# Minibinder variants against an Escherichia coli diguanylate cyclase domain

The target is a diguanylate cyclase domain-containing protein from Escherichia coli. The site combines exposed strands, which offer backbone hydrogen bonds, with neighboring helices bearing hydrophobic and charged side chains.

Target sequence: MIIVKAANDEDACRAGVRICQLVDNHAITHSEGHINITVTAGVSRAFPEEPLDVVIGRADRAMYEGKQTGRNRCMFIDEQNVINRV

Starting 93-residue minibinder: GFSHNLPEFVISGPFRVRFDLPPDAPEPTEEELERKVEVALEIVEEMEERIREGLSDYPLEIRSEPVEVDPYRDPDEENPAVVVEVRFRIILN

This is the structural model for those sequences.
Amino acid sequence: MIIVKAANDEDACRAGVRICQLVDNHAITHSEGHINITVTAGVSRAFPEEPLDVVIGRADRAMYEGKQTGRNRCMFIDEQNVINRV
Amino acid sequence: GFSHNLPEFVISGPFRVRFDLPPDAPEPTEEELERKVEVALEIVEEMEERIREGLSDYPLEIRSEPVEVDPYRDPDEENPAVVVEVRFRIILN
């Protein structure tokens, strides 16, 4: 589990995109075969006094949308629960 | 008051580790799946270190949690594959 402290939503989204890019299709030749790795990330702001489980659940919803729409991407869920690709 | 509390964000996502199989590969045995899971976890550890280095300009905390692992075959591909998903969540400071 990784918690990001960032200046604003856009800055946090850049962190999420950078995570996806750092991992993106990193191919490994291994005795177990050809291996490909990706990340699908969901980003949510933690609002004041929200339980952590609620914030994680909201980030998970954004991540799940990313999986449904193509994977290997960063999704952001805003305060109106609208999910957009970063 | 000048106090600016920097907002916190949760970044959630799985690593998706795909092992390509030969086109005519037999169904993987339970032992073969377990070995692929072990390899996937080793690779994820390397990727987590790469993330820490690549995001070193962010205040971040990576907390250990029970790793959720879900090995499955990808039913939608013409070529068979084993996919291991490893969940992480990123919460800064």
């Amino acid at each position: 589990m990784i918690i990001v402290k960032a200046a604003n939503d856009e800055d946090a989204c850049r962190a999420g995109v950078r995570i996806c890019q750092l991992v993106d299709n990193h191919a490994i030749t291994h005795s177990e075969g050809h291996i490909n790795i990706t990340v699908t990330a969901g980003v949510s702001r933690a609002f004041p006094e929200e339980p952590l489980d609620v914030v994680i659940g909201r980030a998970d919803r954004a991540m799940y949308e990313g999986k449904q729409t193509g994977r290997n991407r960063c999704m952001f869920i805003d305060e109106q629960n609208v999910i957009n690709r970063v | 008051g000048f106090s600016h509390n920097l907002p916190e964000f949760v970044i959630s996502g799985p690593f998706r580790v795909r092992f390509d199989l030969p086109p005519d590969a037999p169904e993987p045995t339970e032992e073969e799946l377990e070995r692929k899971v072990e390899v996937a976890l080793e690779i994820v550890e390397e990727m987590e270190e790469r993330i820490r280095e690549g995001l070193s300009d962010y205040p971040l905390e990576i907390r250990s949690e029970p790793v959720e692992v879900d090995p499955y075959r990808d039913p939608d591909e013409e070529n068979p594959a084993v996919v291991v998903e490893v969940r992480f969540r990123i919460i800064l400071n």

All structures and binding effects described here are computed predictions, not measurements. Each variant is built on the best design so far and compared with it. Mutations are always in the binder, and target residues are labeled as such.

## 1. Ser12Asn and Leu92Met

Ser12 hydrogen-bonds to target Gly42 and Asp60 and touches Ala59; Leu92 lies along target Ile3 to Lys5. The modelled interaction stays about the same. Asn12 keeps both bonds, while Met92 finds no steady contact, suggesting that the tail residue contributes little.

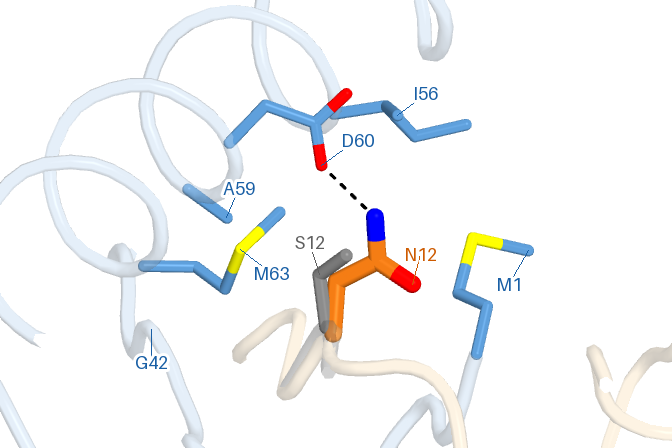
Ser12Asn near target Gly42 and Asp60, with the old side chain gray, the new one orange and target residues blue. These views use one predicted model apiece and draw its polar contacts as dashes; some don't hold up in repeat predictions, and the text doesn't count them.

## 2. Arg89Trp and Leu92Phe

Arg89 pairs with the backbone of target Met1 and Ile2 and forms a salt bridge with Asp60; Leu92 contacts target Ile3 to Lys5. Little changes in the modelled interaction. Trp89 rests against target Ile56 and hydrogen-bonds to Asp60, and Phe92 only grazes target Ala15. The salt bridge appears dispensable.

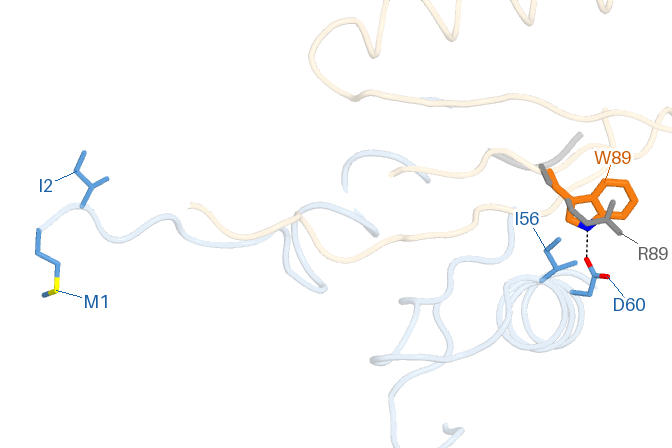
Arg89Trp beside target Ile56 and Asp60.

## 3. Val10Ala and Asn93Asp

Val10 sits against target Val55, Ile56 and Ala59, and Asn93 touches target Lys5. The modelled interaction holds steady. Both side chains lose their contacts, but Ala10 keeps the backbone bond to target Ser44, which may matter more.

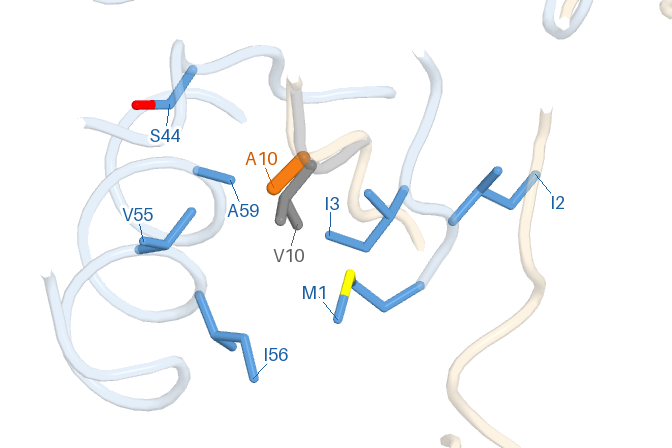
Val10Ala near target Ser44, Val55 and Ile56.

## 4. Arg89Glu and Leu92Phe

Arg89 bridges to target Asp60, and Leu92 runs beside target Ile3 to Lys5. The pair leaves the modelled interaction essentially unchanged. Glu89 retains just a backbone bond to target Met1, and Phe92 brushes target Ile3. Tolerance of a charge reversal suggests the tail is a weak anchor.

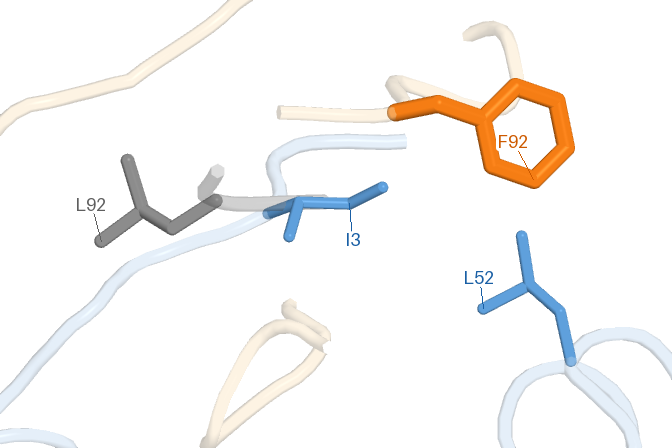
Leu92Phe near target Ile3 and Leu52, with the old binder overlaid on the new pose.

## 5. Glu61Asp and Ile62Lys

Glu61 pairs with the backbone of target Ile3, and Ile62 touches target Ile2. Modelled strength is similar. Asp61 preserves the pairing, which needs no particular side chain, while Lys62 has no lasting contact.

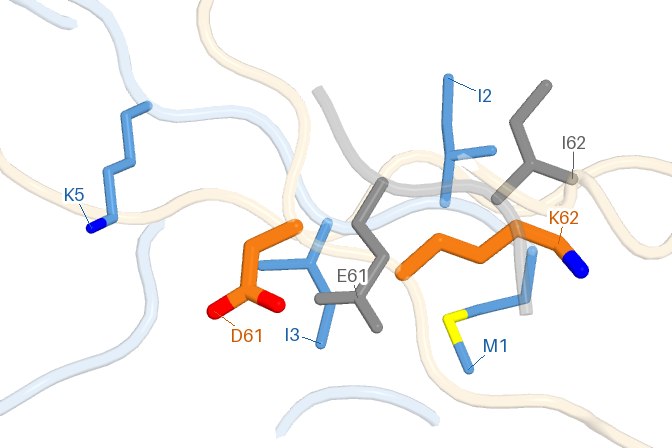
Glu61Asp and Ile62Lys beside target Ile2 and Ile3.

## 6. Arg87Lys and Arg89Lys

Both arginines form salt bridges with target Asp60. The modelled interaction gets neither stronger nor weaker. Neither lysine keeps its bridge, so these ion pairs probably add little.

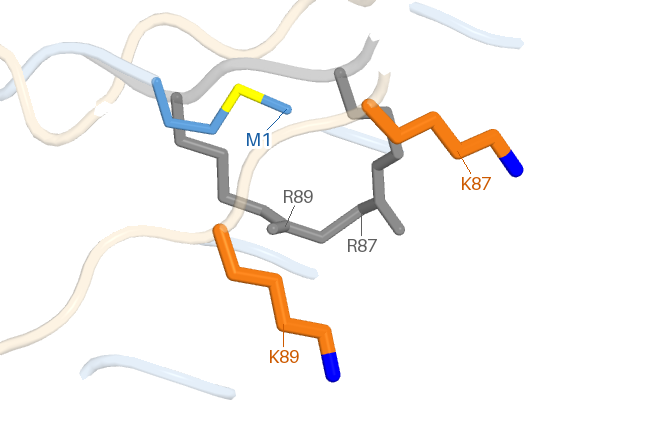
Arg87Lys and Arg89Lys with target Met1, the old binder overlaid on the new pose.

## 7. Arg18His and Leu92Ile

Binder Arg18 bonds to target Asn36 through its backbone, and Leu92 contacts target Ile3 to Lys5. Again the modelled interaction is level. His18 maintains the bond and Ile92 has no steady partner, consistent with neither side chain being important.

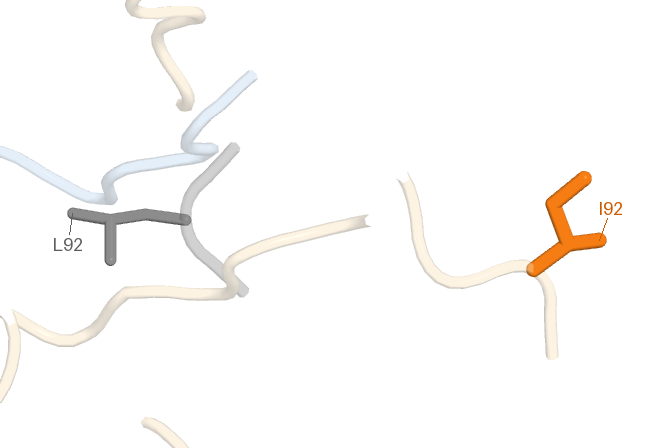
Leu92Ile, with the old binder overlaid on the new pose and no target residue close enough to draw.

## 8. Pro14Asp and Ile90Pro

Pro14 touches target Thr40 and Met63; Ile90 contacts target Ile2 to Val4 and Ile19. The modelled interaction gets stronger, and both mutations are carried forward.

Asp14 keeps the backbone bond to target Thr40 and adds a salt bridge with Lys67. Pro90 exchanges the old contacts for target Ile56, and binder Glu85 gains a bridge to target Arg71. Acidic groups plausibly suit this basic patch, and removing a proline may ease strand pairing, but neither mutation is tested alone.

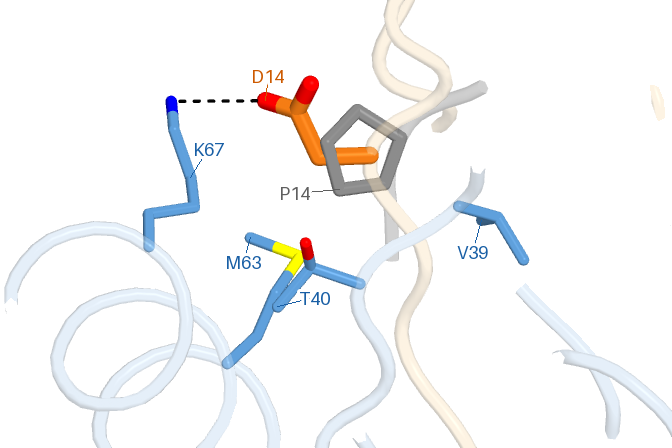
Pro14Asp near target Thr40, Met63 and Lys67.

## 9. Asp14Trp and Glu61Trp

Asp14 bridges to target Lys67, and Glu61 pairs with target Ile3. There is no clear shift in the modelled interaction. Both backbone bonds persist, with Trp14 lying against target Met63, Tyr64 and Lys67 and Trp61 against target Ile3. Either packing compensates for the lost salt bridge, or the bridge matters little.

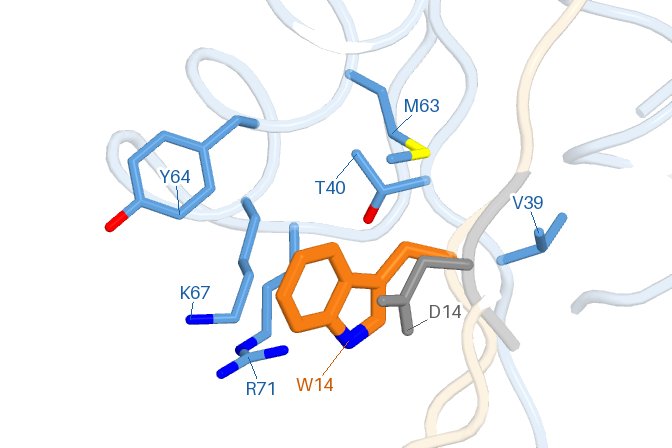
Asp14Trp beside target Met63, Tyr64 and Lys67.

## 10. Phe9Glu and Tyr58Gln

Phe9 nestles among target Ala6, Asn8, Asp9, Ala12, Ser44 and Arg45. Tyr58 touches target Val4, Ala6 and Ala15 and hydrogen-bonds to Asp11. This time the modelled interaction gets weaker.

Glu9 fills less of the pocket and brings negative charge near target Asp9. Gln58 hardly reaches the target, and binder Leu6 and Pro7 lose contacts too. Lost ring packing and charge repulsion are likely causes, though each mutation's share is unknown.

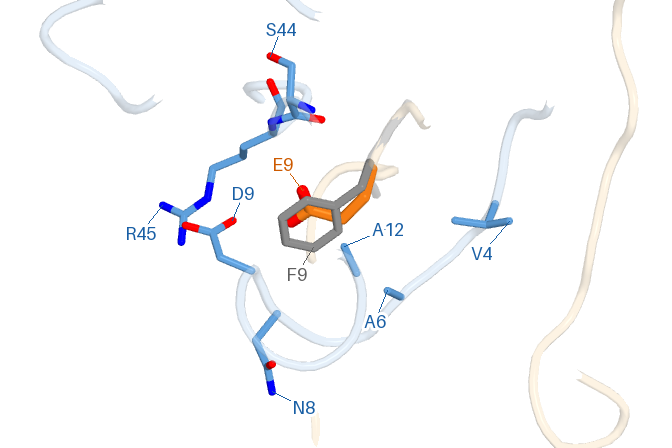
Phe9Glu among target Asp9, Ala12 and Arg45.

## 11. Glu8Thr and Arg63Met

Glu8 touches target Lys5 and pairs with Ala46; Arg63 pairs with target Met1. The modelled interaction is much as before. Both backbone bonds survive, while a new hydrogen bond from Thr8 to target Lys5 brings no evident benefit.

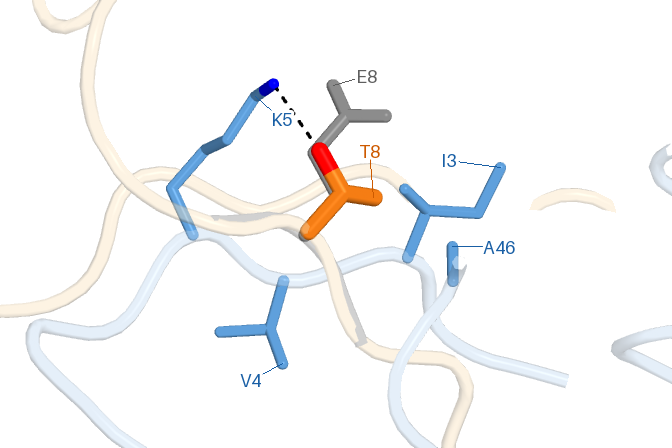
Glu8Thr near target Lys5 and Ala46.

## 12. Phe9Leu and Ile62Glu

Phe9 occupies the pocket between target Ala6 and Arg45, and Ile62 touches target Ile2. A weaker modelled interaction results. Leu9 loses target Ala6, Asn8 and Asp9, and Glu62 makes only glancing contact. Because position 62 tolerates lysine in variant 5, the missing ring is the likelier cause, although glutamate could contribute.

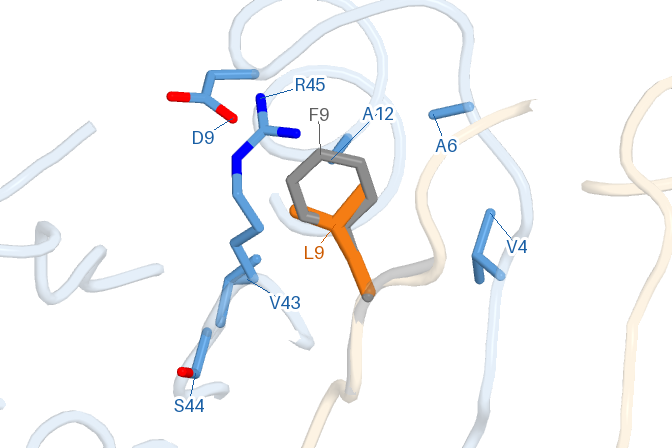
Phe9Leu among target Ala6, Ala12 and Arg45.

## 13. Ser12Pro and Asp20Glu

Ser12 hydrogen-bonds to target Asp60 beside Ala59 and Met63; Asp20 pairs with the backbone of target His34. Together the mutations make the modelled interaction stronger, and both are kept.

Pro12 gives up the bond to target Asp60 but retains Gly42, Ala59 and Met63. The longer Glu20 leans on target His34 and hydrogen-bonds to Asn36. Proline may stiffen the loop between two binding strands while glutamate secures a strand end; their effects cannot be separated.

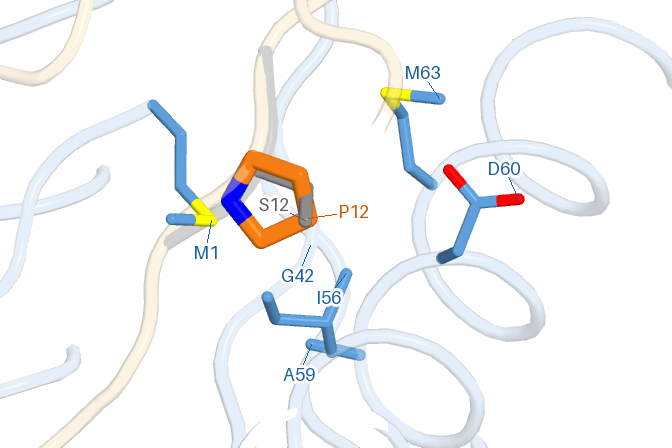
Ser12Pro near target Gly42, Ala59 and Met63.

## 14. Glu46Arg and Glu48Leu

Neither of these helix glutamates steadily contacts the target. The modelled interaction is essentially unaffected, probably because the replacements also make no lasting contact.

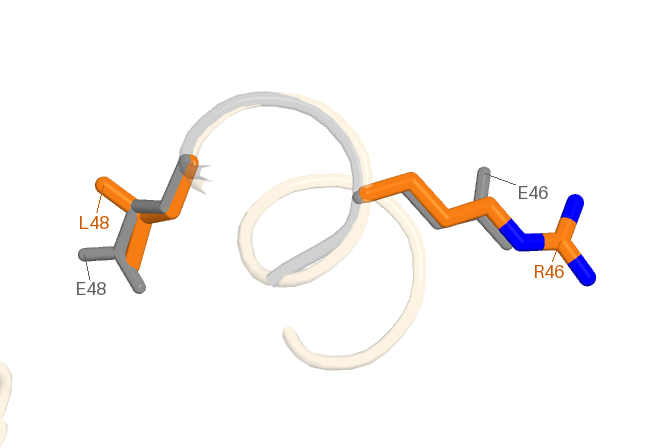
Glu46Arg and Glu48Leu, with no target residue close enough to draw.

## 15. Glu8Gln and Pro59Lys

Glu8 and Pro59 both touch target Lys5, and their backbones pair with target Ala46 and Lys5, respectively. Modelled strength hardly moves. Lys59 loses the packing, but both backbone bonds remain and presumably count for more.

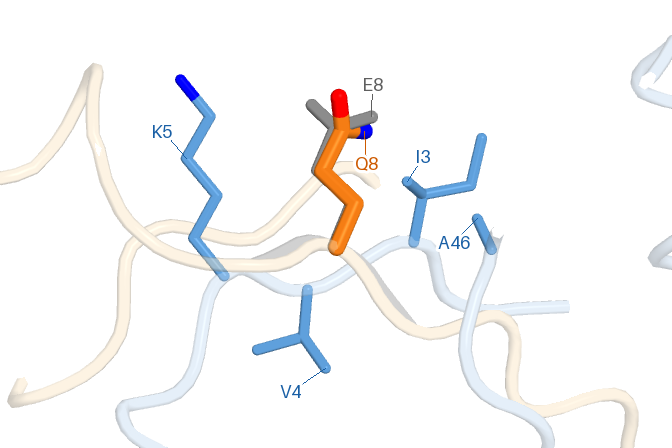
Glu8Gln beside target Lys5 and Ala46.

## 16. Ile51Tyr and Leu60Met

Ile51 rests on target Ile19 and Val23, and Leu60 on target Val4. The modelled interaction remains comparable. Both replacements keep these contacts, and Tyr51 also reaches target Ile2. Binder Ile11 shifts from target Ile19 to Ile2, so packing may simply be redistributed.

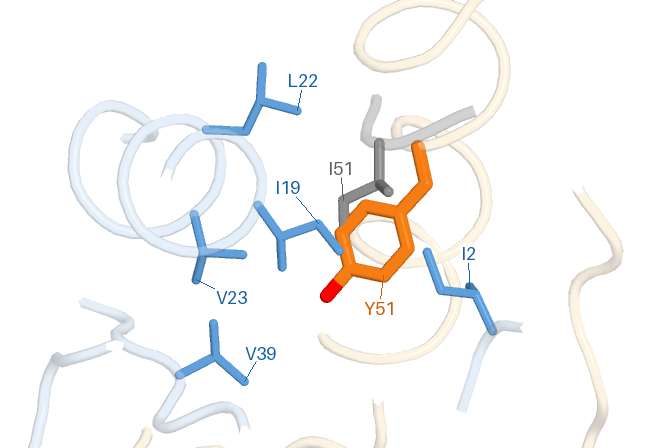
Ile51Tyr near target Ile2, Ile19 and Val23.

## 17. Phe9Tyr and Ile62Val

Phe9 fills its pocket, while Ile62 now only skims target Met1 and Ile2. No real difference appears in the modelled interaction. Tyr9 keeps all the ring contacts and adds hydrogen bonds to target Asn8 and Asp9; Val62 stays peripheral. The ring seems to matter more than the hydroxyl.

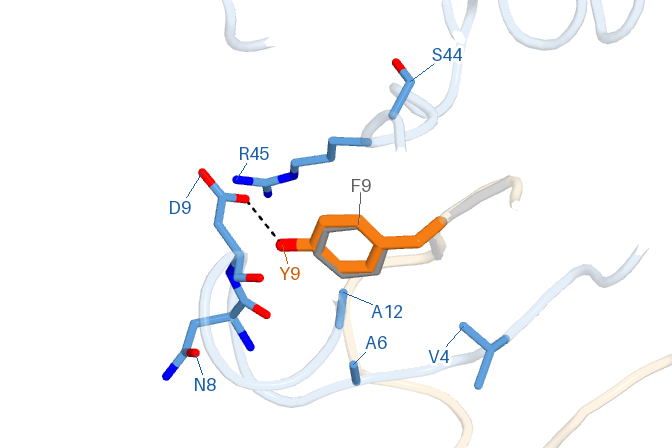
Phe9Tyr among target Asn8, Asp9 and Arg45.

## 18. Phe15Trp and Tyr72Phe

Phe15 covers target Val23, Ile37 and Val39, and Tyr72 grazes target Arg71. The modelled interaction keeps about the same strength. Trp15 covers the same residues and Phe72 has no steady contact, suggesting that the patch accepts a larger ring without rewarding it.

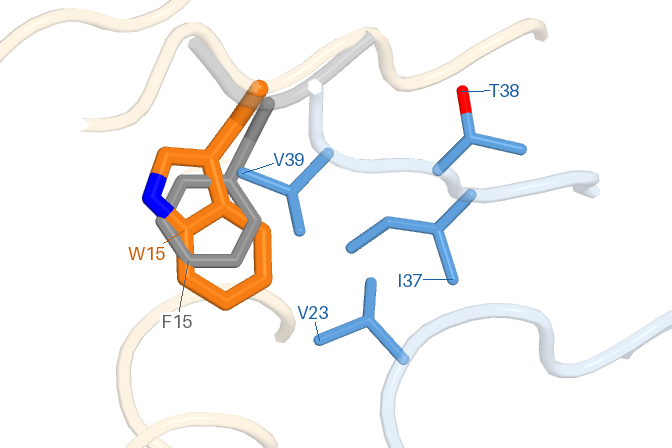
Phe15Trp against target Val23, Ile37 and Val39.

## The final design and what the predictions favor

Variant 13 is the best overall, carrying Ser12Pro, Pro14Asp, Asp20Glu and Ile90Pro. Its modelled interaction is far stronger than the starting design's, and its interface is predicted with confidence.

Final sequence: GFSHNLPEFVIPGDFRVRFELPPDAPEPTEEELERKVEVALEIVEEMEERIREGLSDYPLEIRSEPVEVDPYRDPDEENPAVVVEVRFRPILN

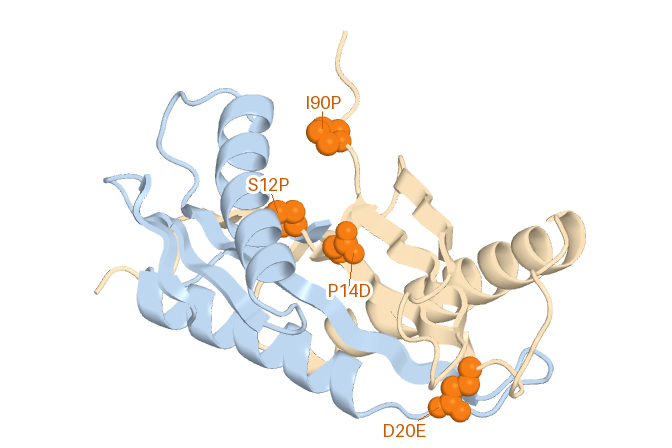
The final complex, with the target pale blue, the binder pale orange and mutated side chains as orange spheres.

The predictions favor extensive backbone pairing: binder residues 7 to 20 follow the target's strands, and residues 59 to 63 pair with target Met1 to Lys5. Many side chains along these stretches can vary, as can the binder's tail.

Binder position 9 appears to need phenylalanine or tyrosine. Hydrophobic residues at 15 and 51 cover the patch around target Ile19, Val23 and Ile37, with no predicted gain from enlarging them. The favored pairs are Asp14, facing target Lys67, with Pro90, and Pro12 with Glu20, which reaches target Asn36.

The predictions argue against leucine or glutamate at binder position 9 and against giving up Tyr58 beside target Asp11, although each of these changes is seen only alongside a second mutation.